The starting design was a nanobody of 114 residues, directed against a putative bacterial CheA signal transduction histidine kinase. It lay against a largely helical surface of the target, using one framework face together with its CDR2 and CDR3 loops.

Target sequence: MGARSDLDSTFDYEIVDEFLEHYSMMVDSMDIMIIDLSKPNMYEQSIDELFRVFHNIKSASSYLKISQMAKLAAFVEDALENIRTNHSSANEETINWLLEISDMFNAWKNDLTLDKELSRIKFSLLKLPDLENN

Starting nanobody: QVQLVESGGGLVQAEGSLRLSCLVSGDVFEEASLGWYRQAPGKQREFVARINSEGKIVYADSVRGRFTISKDNSKKTLYLQMGSLQPEDTAVYYCRLSNEEPYWGQGTQVTVSS

Modelled complex:
């Protein structure tokens, strides 16, 4: 029925609890890291931290068979890899796209917390913005 | 069609307060992420504050503690309460709404005199 109940029926409760704790912490810190991408002196640290966040979400959600979450995390991870070697800051469109990504992961946090069906991925998130700095 | 109309800008002395409003037309208000950006003359537009559909709020460091973002779903209005205003807050303030696509308002001028 709900997403948390589905996980609990397949995996140890302790494993699911540990996942949700770590997931919530990562999601709660996303927006600050994203905004820091616009600051040249914070960019390198912040994009590395974001890469690790989405990498960890991808790995954990894959293990728990949360395929929507794993696929989106992988998509974002690939985008961040392309960005982090080519730019000293993120443009406005990249920042806004990542904030919308953060909203999706936050919605899934709330769905899991409330034992609701996982929210559907917004179609617009699957279209990368123009990543080039002007 | 989604339209955003900002109001509440004006001239204010340093340490003063202003409240900006952004009225949103259309049925997307409650599900959208809503935010304020600002652009000073000769500078890039910068993030000020954002509130998502779940009520999560983020502020830029430069405004945390002085500005408060809020929304009223029944009035389809986003607010920015600005306190302890400084000349550096002088800018055009833009409302932004994001659901499937981003929408921007025309902007409202805030001028803080010393």
């Amino acid at each position: 029925m709900g997403a948390r109940s589905d996980l609990d029926s397949t995996f140890d409760y302790e494993i699911v609890d540990e996942f949700l704790e770590h997931y919530s912490m990562m999601v709660d810190s996303m927006d600050i890291m994203i905004i820091d991408l616009s600051k040249p002196n914070m960019y390198e640290q912040s994009i590395d931290e974001l890469f690790r966040v989405f990498h960890n979400i991808k790995s954990a959600s894959s293990y728990l068979k949360i395929s929507q979450m794993a696929k989106l995390a992988a998509f974002v991870e690939d985008a961040l890899e392309n960005i982090r070697t080519n730019h000293s800051s993120a443009n406005e469109e990249t920042i806004n796209w990542l904030l919308e990504i953060s909203d999706m992961f936050n919605a899934w946090k709330n769905d899991l917390t409330l034992d609701k069906e996982l929210s559907r991925i917004k179609f617009s998130l699957l279209k990368l913005p123009d990543l080039e700095n002007n | 069609q989604v339209q955003l109309v900002e109001s509440g800008g004006g001239l204010v002395q340093a340490e003063g307060s202003l409240r900006l409003s952004c009225l949103v037309s259309g049925d997307v208000f409650e599900e959208a992420s809503l935010g304020w950006y600002r652009q000073a003359p000769g500078k890039q537009r910068e993030f000020v504050a954002r509130i998502n559909s779940e009520g999560k709020i983020v502020y830029a460091d430069s405004v945390r503690g002085r500005f408060t973002i809020s929304k009223d779903n029944s009035k389809k209005t986003l607010y920015l309460q600005m306190g302890s205003l400084q000349p550096e807050d002088t800018a055009v303030y833009y409302c932004r709404l994001s659901n499937e696509e981003p929408y921007w308002g025309q902007g409202t001028q805030v001028t803080v005199s010393s």

All structures were computed, and each reported effect rests on how favorably a predicted interface was rated, with nothing measured. Residues are numbered sequentially along each chain, without an antibody numbering scheme.

In the framework, Tyr37 hydrogen-bonded to target Asn96, Phe47 rested on target Ile35, and Arg45 and Trp104 met target Glu92. CDR2 faced the target's Asp31 and Asp103, while CDR3 reached toward its Glu100. Each new design was made from, and compared with, the best so far, called the parent.

The first design combined Ser33Thr, Arg96Gly and Glu100Asp. In the parent, Ser33 of CDR1 grazed target Asp103. In CDR3, Arg96 lay against target Asn96 and formed a salt bridge with target Glu100, while the binder's own Glu100 brushed target residues 122 to 124. Predicted binding moved sharply downward, and the nanobody could not be placed reliably. Losing the arginine's reach may have mattered, although the three replacements could not be separated.

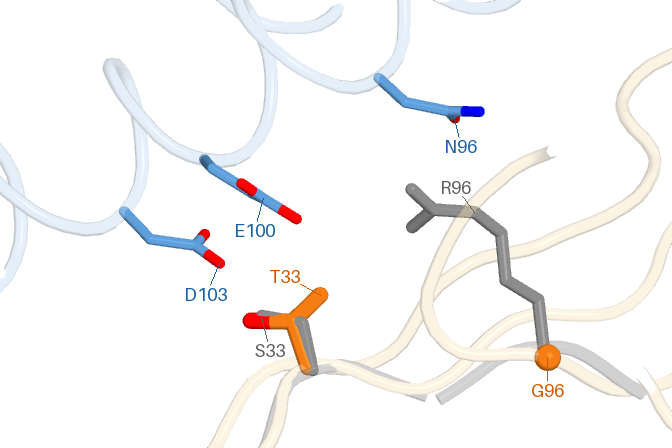
Ser33Thr and Arg96Gly, overlaid on the parent's pose near target Asn96, Glu100 and Asp103, with old side chains gray, new ones orange and target residues blue. Dashes in these pictures mark polar contacts in a single prediction; some don't hold up in repeat predictions, and the text doesn't count them.

The next design paired Arg50Ser with Arg96Thr, again altering the neighbor of target Asn96 and Glu100. Arg50, in CDR2, had lain against target Leu99, hydrogen-bonded to its backbone and formed a salt bridge with target Asp103. The outcome for predicted engagement was a large loss, with no dependable pose. Two short, neutral side chains probably could not span the distance to these acidic partners.

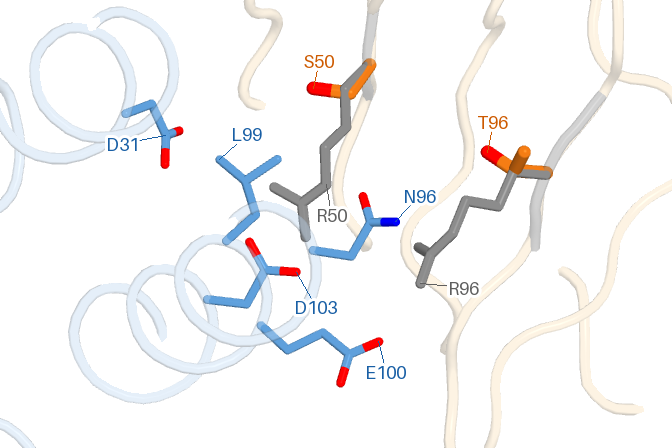
Arg50Ser and Arg96Thr, overlaid on the parent's pose near target Asn96, Leu99, Glu100 and Asp103.

Asn52Arg was tested alone, replacing a CDR2 residue that sat against target Asp103 and hydrogen-bonded to it. In its presence, modelled binding appeared greatly diminished, and the orientation became uncertain. An arginine beside an aspartate might seem attractive, but this site probably suited a compact hydrogen-bonding group better than a long, charged one.

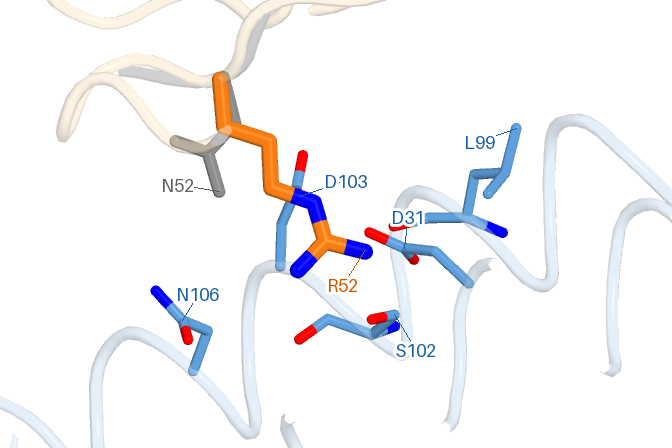
Asn52Arg, overlaid on the parent's pose near target Ser102, Asp103 and Asn106.

Arg96Thr, Ser98Asp and Glu100Trp altered CDR3 together. Arg96 and Ser98 had both engaged target Glu100, the serine through a hydrogen bond, whereas binder Glu100 had made only glancing contact. Predicted binding worsened greatly, and no convincing complex emerged. Removing a positive charge and adding a negative one beside a target glutamate plausibly created repulsion, though the bulky tryptophan may also have contributed.

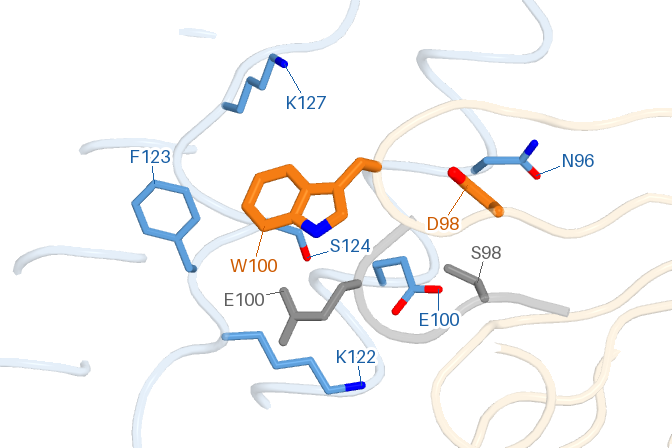
Ser98Asp and Glu100Trp, with target Glu100, Lys122, Phe123 and Ser124.

Lys56Leu replaced a CDR2 lysine that formed a salt bridge with target Asp31 and leaned on target Asn106. With leucine introduced, binding was expected to weaken greatly, and the pose was poorly defined. Leucine can pack but cannot pair with a carboxylate, which suggested that the lysine's charge was important.

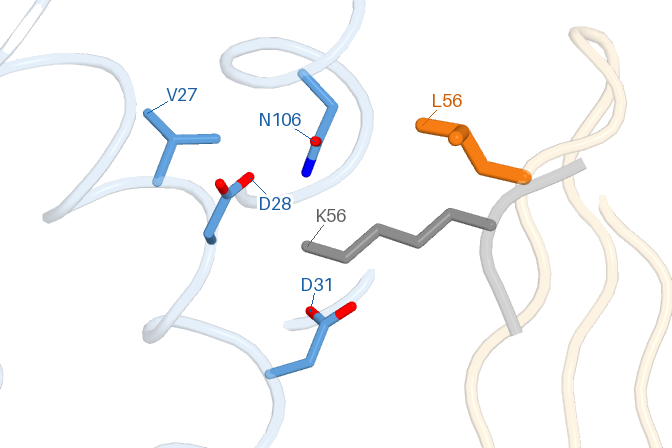
Lys56Leu, with target Asp28, Asp31 and Asn106.

Another design carried Glu54Asp, Arg96Asn and Asn99Thr. Glu54 of CDR2 had hydrogen-bonded to target Asn110, Arg96 had met target Asn96 and Glu100, and Asn99 of CDR3 had made a backbone hydrogen bond to target Lys122. These replacements left the predicted hold looser, without a trustworthy pose. Shortening the side chains at 54 and 96 may have put their partners out of reach.

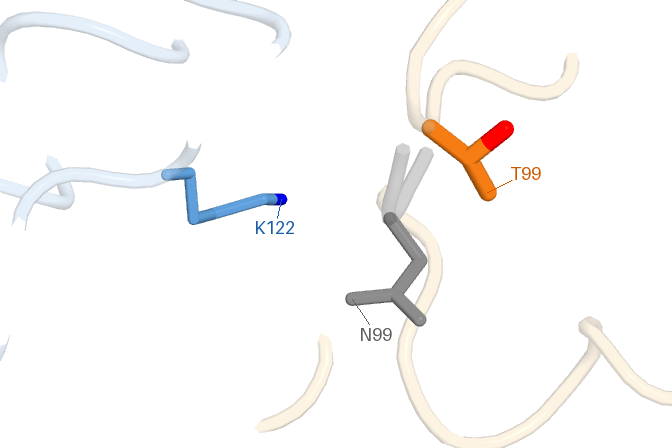
Asn99Thr, with target Lys122.

Arg96Ser and Ser98Ala changed the two CDR3 residues bonded to target Glu100. According to the model, binding moved far downward, and the nanobody found no settled position. Alanine lacks a hydroxyl, and serine offers neither the charge nor the surface of arginine, so the loop probably lost much of its grip on this helix.

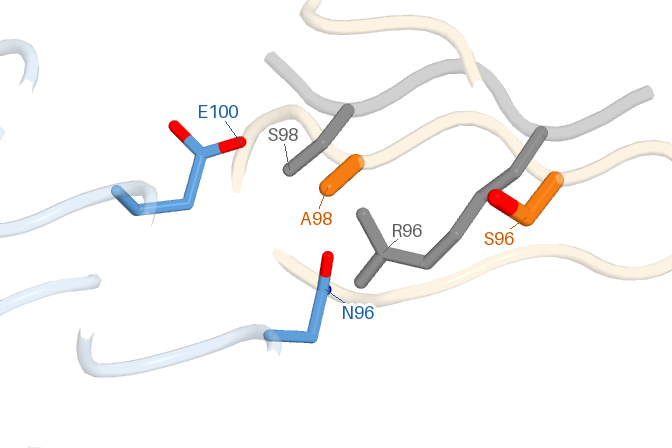
Ser98Ala and Arg96Ser, with target Asn96 and Glu100.

Ser33Ala removed only the hydroxyl from the CDR1 residue that grazed target Asp103. The outcome for predicted engagement was an improvement, and this design became the parent. Alanine made the same marginal contact, while Arg50 lost its hydrogen bond to the backbone of target Leu99 and Arg96 lost its salt bridge to target Glu100. The contacts therefore did not explain the gain.

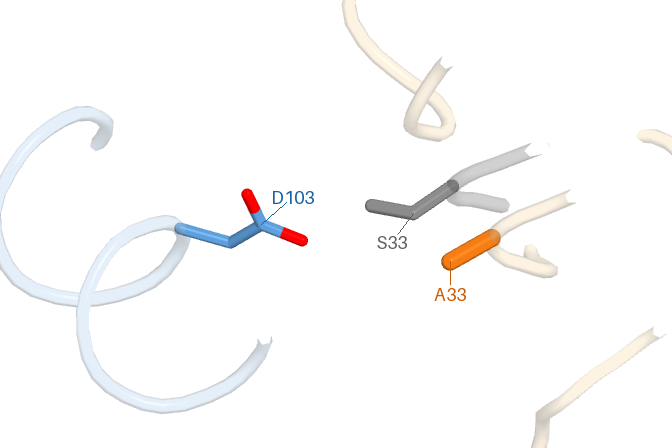
Ser33Ala, with target Asp103.

On this background, Arg50Gly was combined with Glu100Thr. Arg50 still covered target Leu99 and paired with target Asp103, whereas binder Glu100 only skimmed target Ser124. Modelled binding appeared greatly diminished, and no reliable arrangement was found. Glycine was the likelier cause, because it removed both a nonpolar stem and a charged tip from the middle of the interface.

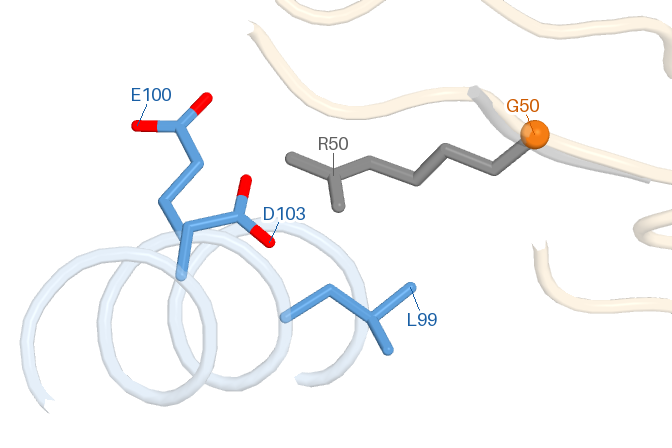
Arg50Gly, overlaid on the parent's pose near target Leu99, Glu100 and Asp103.

Arg50Lys and Ser98Asn were more conservative replacements, affecting the salt bridge to target Asp103 and the hydrogen bond to target Glu100, respectively. Predicted binding worsened greatly, leaving the pose in doubt. Keeping the charge and polarity was thus insufficient. Arginine's flat guanidinium group, which can bond to both oxygens of a carboxylate, may have been needed, or asparagine may have fitted poorly.

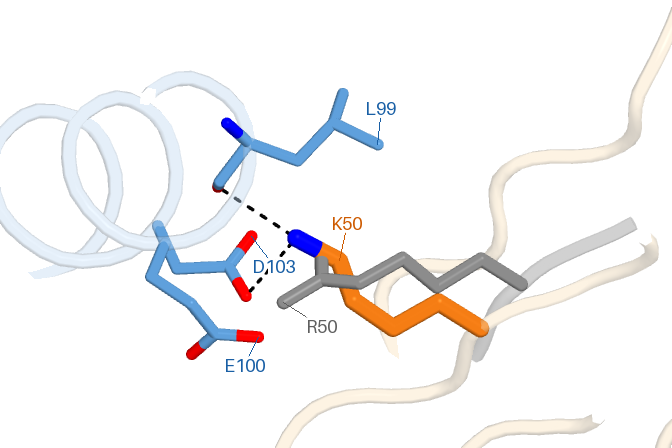
Arg50Lys, with target Leu99, Glu100 and Asp103.

Arg50Glu, Asn52Ile and Ser98Phe replaced two partners of target Asp103 and the serine bonded to target Glu100. Once they were introduced, binding was expected to weaken severely, and the model could not position the nanobody with confidence. An acid and two hydrophobic side chains were presumably poor companions for target carboxylates that had previously received hydrogen bonds.

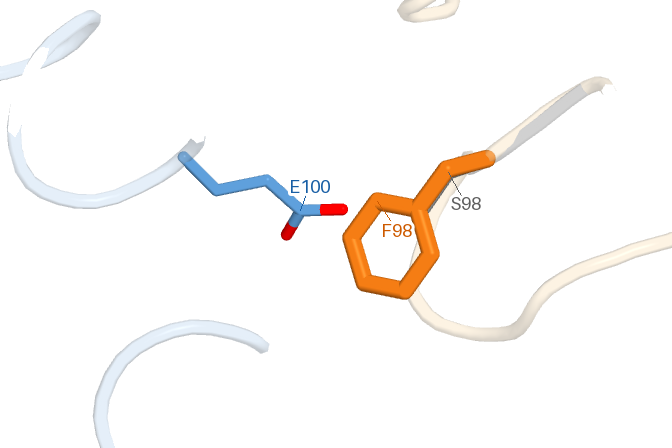
Ser98Phe, overlaid on the parent's pose near target Glu100.

The following design contained Ala33Lys, Arg50Lys and Glu100Ser. Ala33 had lain at the edge of target Asp103, Arg50 had engaged that aspartate and Leu99, and binder Glu100 had skimmed target Ser124. The replacements left the predicted hold much looser and the placement unresolved. Extra positive charge did not compensate, perhaps because two neighboring lysines crowded or repelled each other.

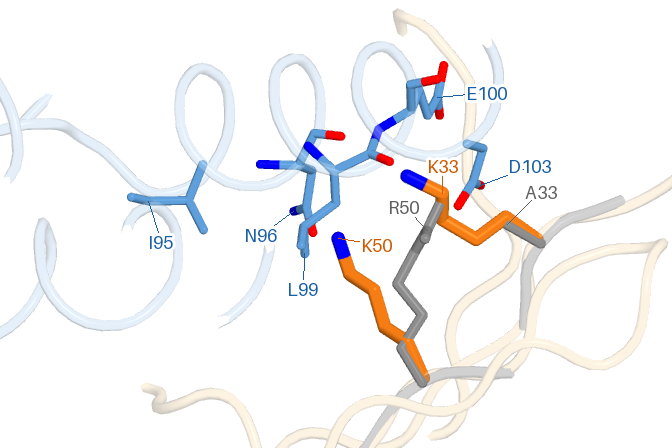
Arg50Lys and Ala33Lys, overlaid on the parent's pose near target Leu99, Glu100 and Asp103.

Lys56Leu was then tested in the Ala33 parent, where the lysine bridged target Asp31 and Asp103 and hydrogen-bonded to target Ser102. Computed binding moved steeply downward, again without a credible pose. The same result on both backgrounds strengthened the inference that this acidic site called for a positive side chain.

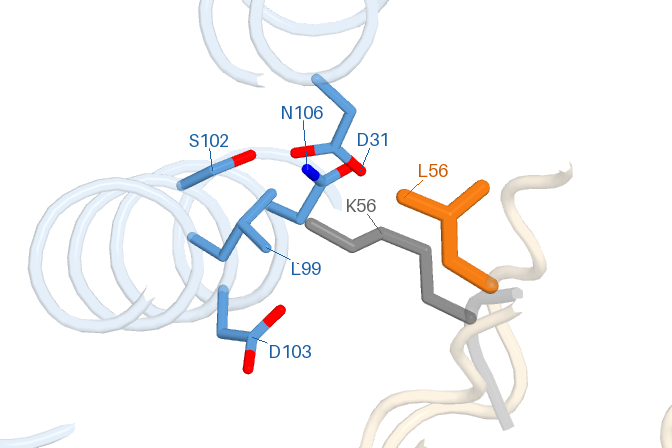
Lys56Leu, with target Asp31, Ser102, Asp103 and Asn106.

Lys56Arg altered that same bridging residue and was accompanied by Pro102Ser, at a CDR3 position with no steady target contact. The outcome for predicted engagement was an improvement, and both replacements were carried forward. Arg56 kept the lysine's bonds and also lay against target Asn106, while binder Ser102 lightly touched target Glu93. Phe47 gained contact with target Leu99, and Ser98 switched its hydrogen bond from target Glu100 to Asn96, although Tyr37 and Asn99 lost their hydrogen bonds. Either the broader arginine or a loop freed from proline's constraint could have been responsible.

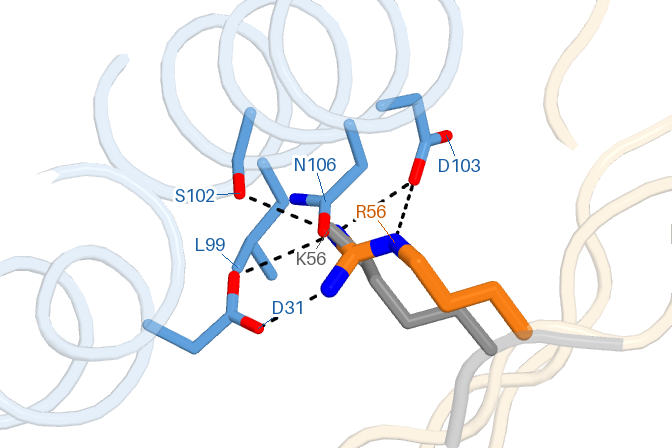
Lys56Arg, with target Asp31, Ser102, Asp103 and Asn106.

Arg50Trp and Arg56Tyr put aromatic rings in place of the CDR2 arginines, which between them engaged target Asp31, Leu99, Ser102, Asp103 and Asn106. Modelled binding appeared greatly diminished, with no well-defined complex. The rings offered packing surface but no positive charge, probably leaving the target's aspartates poorly compensated.

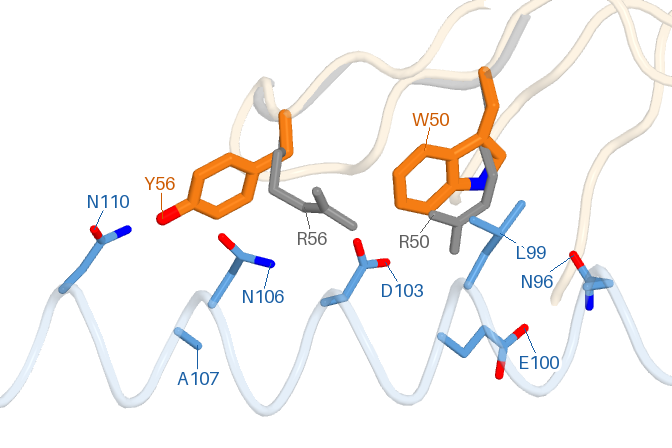
Arg56Tyr and Arg50Trp, overlaid on the parent's pose near target Leu99, Asp103 and Asn106.

Glu30Ser, Arg96Tyr and Glu101Ile were introduced together. Neither Glu30 in CDR1 nor Glu101 in CDR3 had a steady target contact, while Arg96 now paired with target Glu93 and still lay against target Asn96. Predicted binding improved greatly, and this design became the parent.

Tyr96 kept the packing on target Asn96, Ile101 grazed target Glu93, and Ser30 remained out of contact. Tyr37 now both rested on and hydrogen-bonded to target Asn96, and binder Ser102 bonded to it as well. Ser98 lost its bond there, and Arg45 lost its salt bridge to target Glu92. A positive charge at binder position 96 was evidently dispensable in this setting, and the smaller residues tried earlier may have lacked bulk. Removing two glutamates may also have eased repulsion from the acidic target, so no single replacement could be credited.

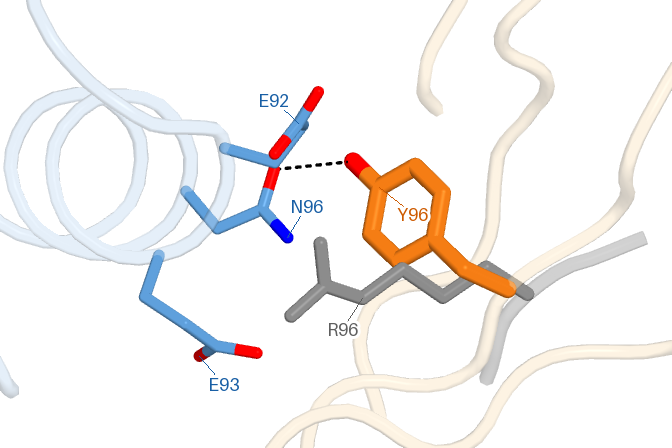
Arg96Tyr, with target Glu92, Glu93 and Asn96.

Val58Glu changed a CDR2 residue that rested against target Asp31. With this replacement, binding was expected to weaken greatly. The glutamate still touched Asp31, but in doing so brought two negative charges together. Their repulsion was the likely cause, since the neutral valine had made the contact without that penalty.

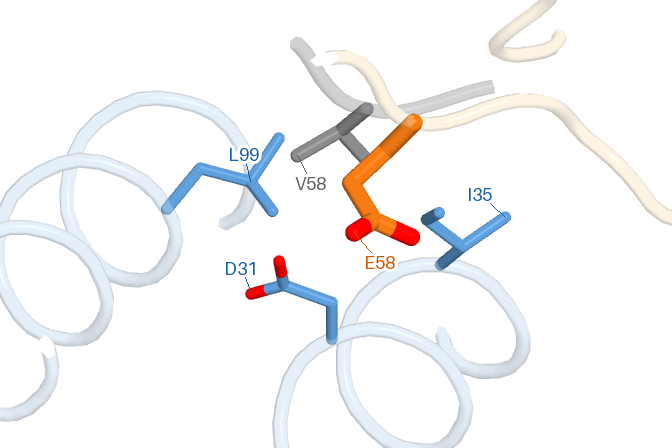
Val58Glu, with target Asp31, Ile35 and Leu99.

Arg56Lys, Ile101Glu and Ser102Val were also combined. Arg56 had bridged target Asp31 and Asp103, Ile101 had grazed target Glu93, and binder Ser102 had hydrogen-bonded to target Glu93 and Asn96. The replacements left the predicted hold looser, and the parent was kept. Lys56 reproduced the arginine's contacts, but Glu101 and Val102 made no lasting ones. Tyr37 and Tyr96 no longer packed against target Asn96, nor Phe47 against target Leu99, and salt bridges regained by framework Arg45 and Asp61 did not compensate. This pattern pointed more to the CDR3 replacements than to the lysine.

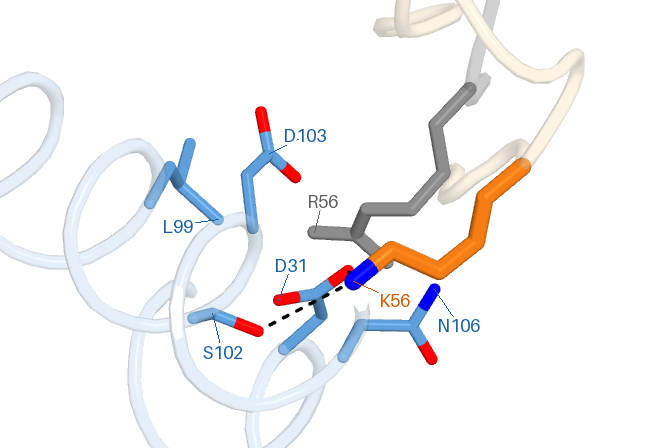
Arg56Lys, with target Asp31, Ser102, Asp103 and Asn106.

The best design overall therefore carried Glu30Ser, Ser33Ala, Lys56Arg, Arg96Tyr, Glu101Ile and Pro102Ser. Its interface was modelled with confidence, and its predicted binding was far better than that of the starting nanobody.

Best design: QVQLVESGGGLVQAEGSLRLSCLVSGDVFSEAALGWYRQAPGKQREFVARINSEGRIVYADSVRGRFTISKDNSKKTLYLQMGSLQPEDTAVYYCYLSNEISYWGQGTQVTVSS

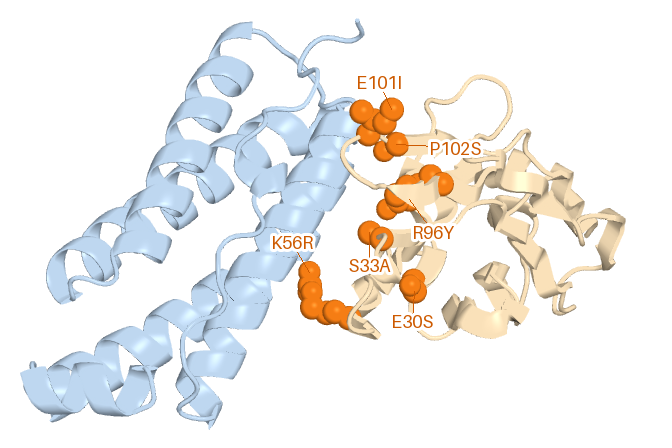
The whole final complex, with the target pale blue, the binder pale orange and side chains that differ from the start shown as orange spheres.

Taken together, the predictions favored a binder that met the target's Asp31 and Asp103 with arginine at 50, a long positive side chain at 56 and a compact asparagine at 52. Beside them, they favored alanine at 33 and neutral valine at 58, with Phe47 covering target Ile35 and Leu99. Around target Glu92, Glu93 and Asn96, the preferred design supplied aromatic surface from Tyr37, Tyr96 and Trp104. It also used small hydroxyl side chains, with binder Ser102 bonding to target Glu93 and Asn96 and binder Ser98 to target Glu100, and it had neutral residues at 30 and 101.

The predictions most clearly disfavored leucine at 56, arginine at 52 and glutamate at 58. Designs that replaced Arg50 or Ser98, or put a small residue at 96, also fared poorly, although always with other replacements present. On this acidic surface, the model favored positive charge where it fitted a particular carboxylate, and close packing and hydrogen bonds around the target's Asn96.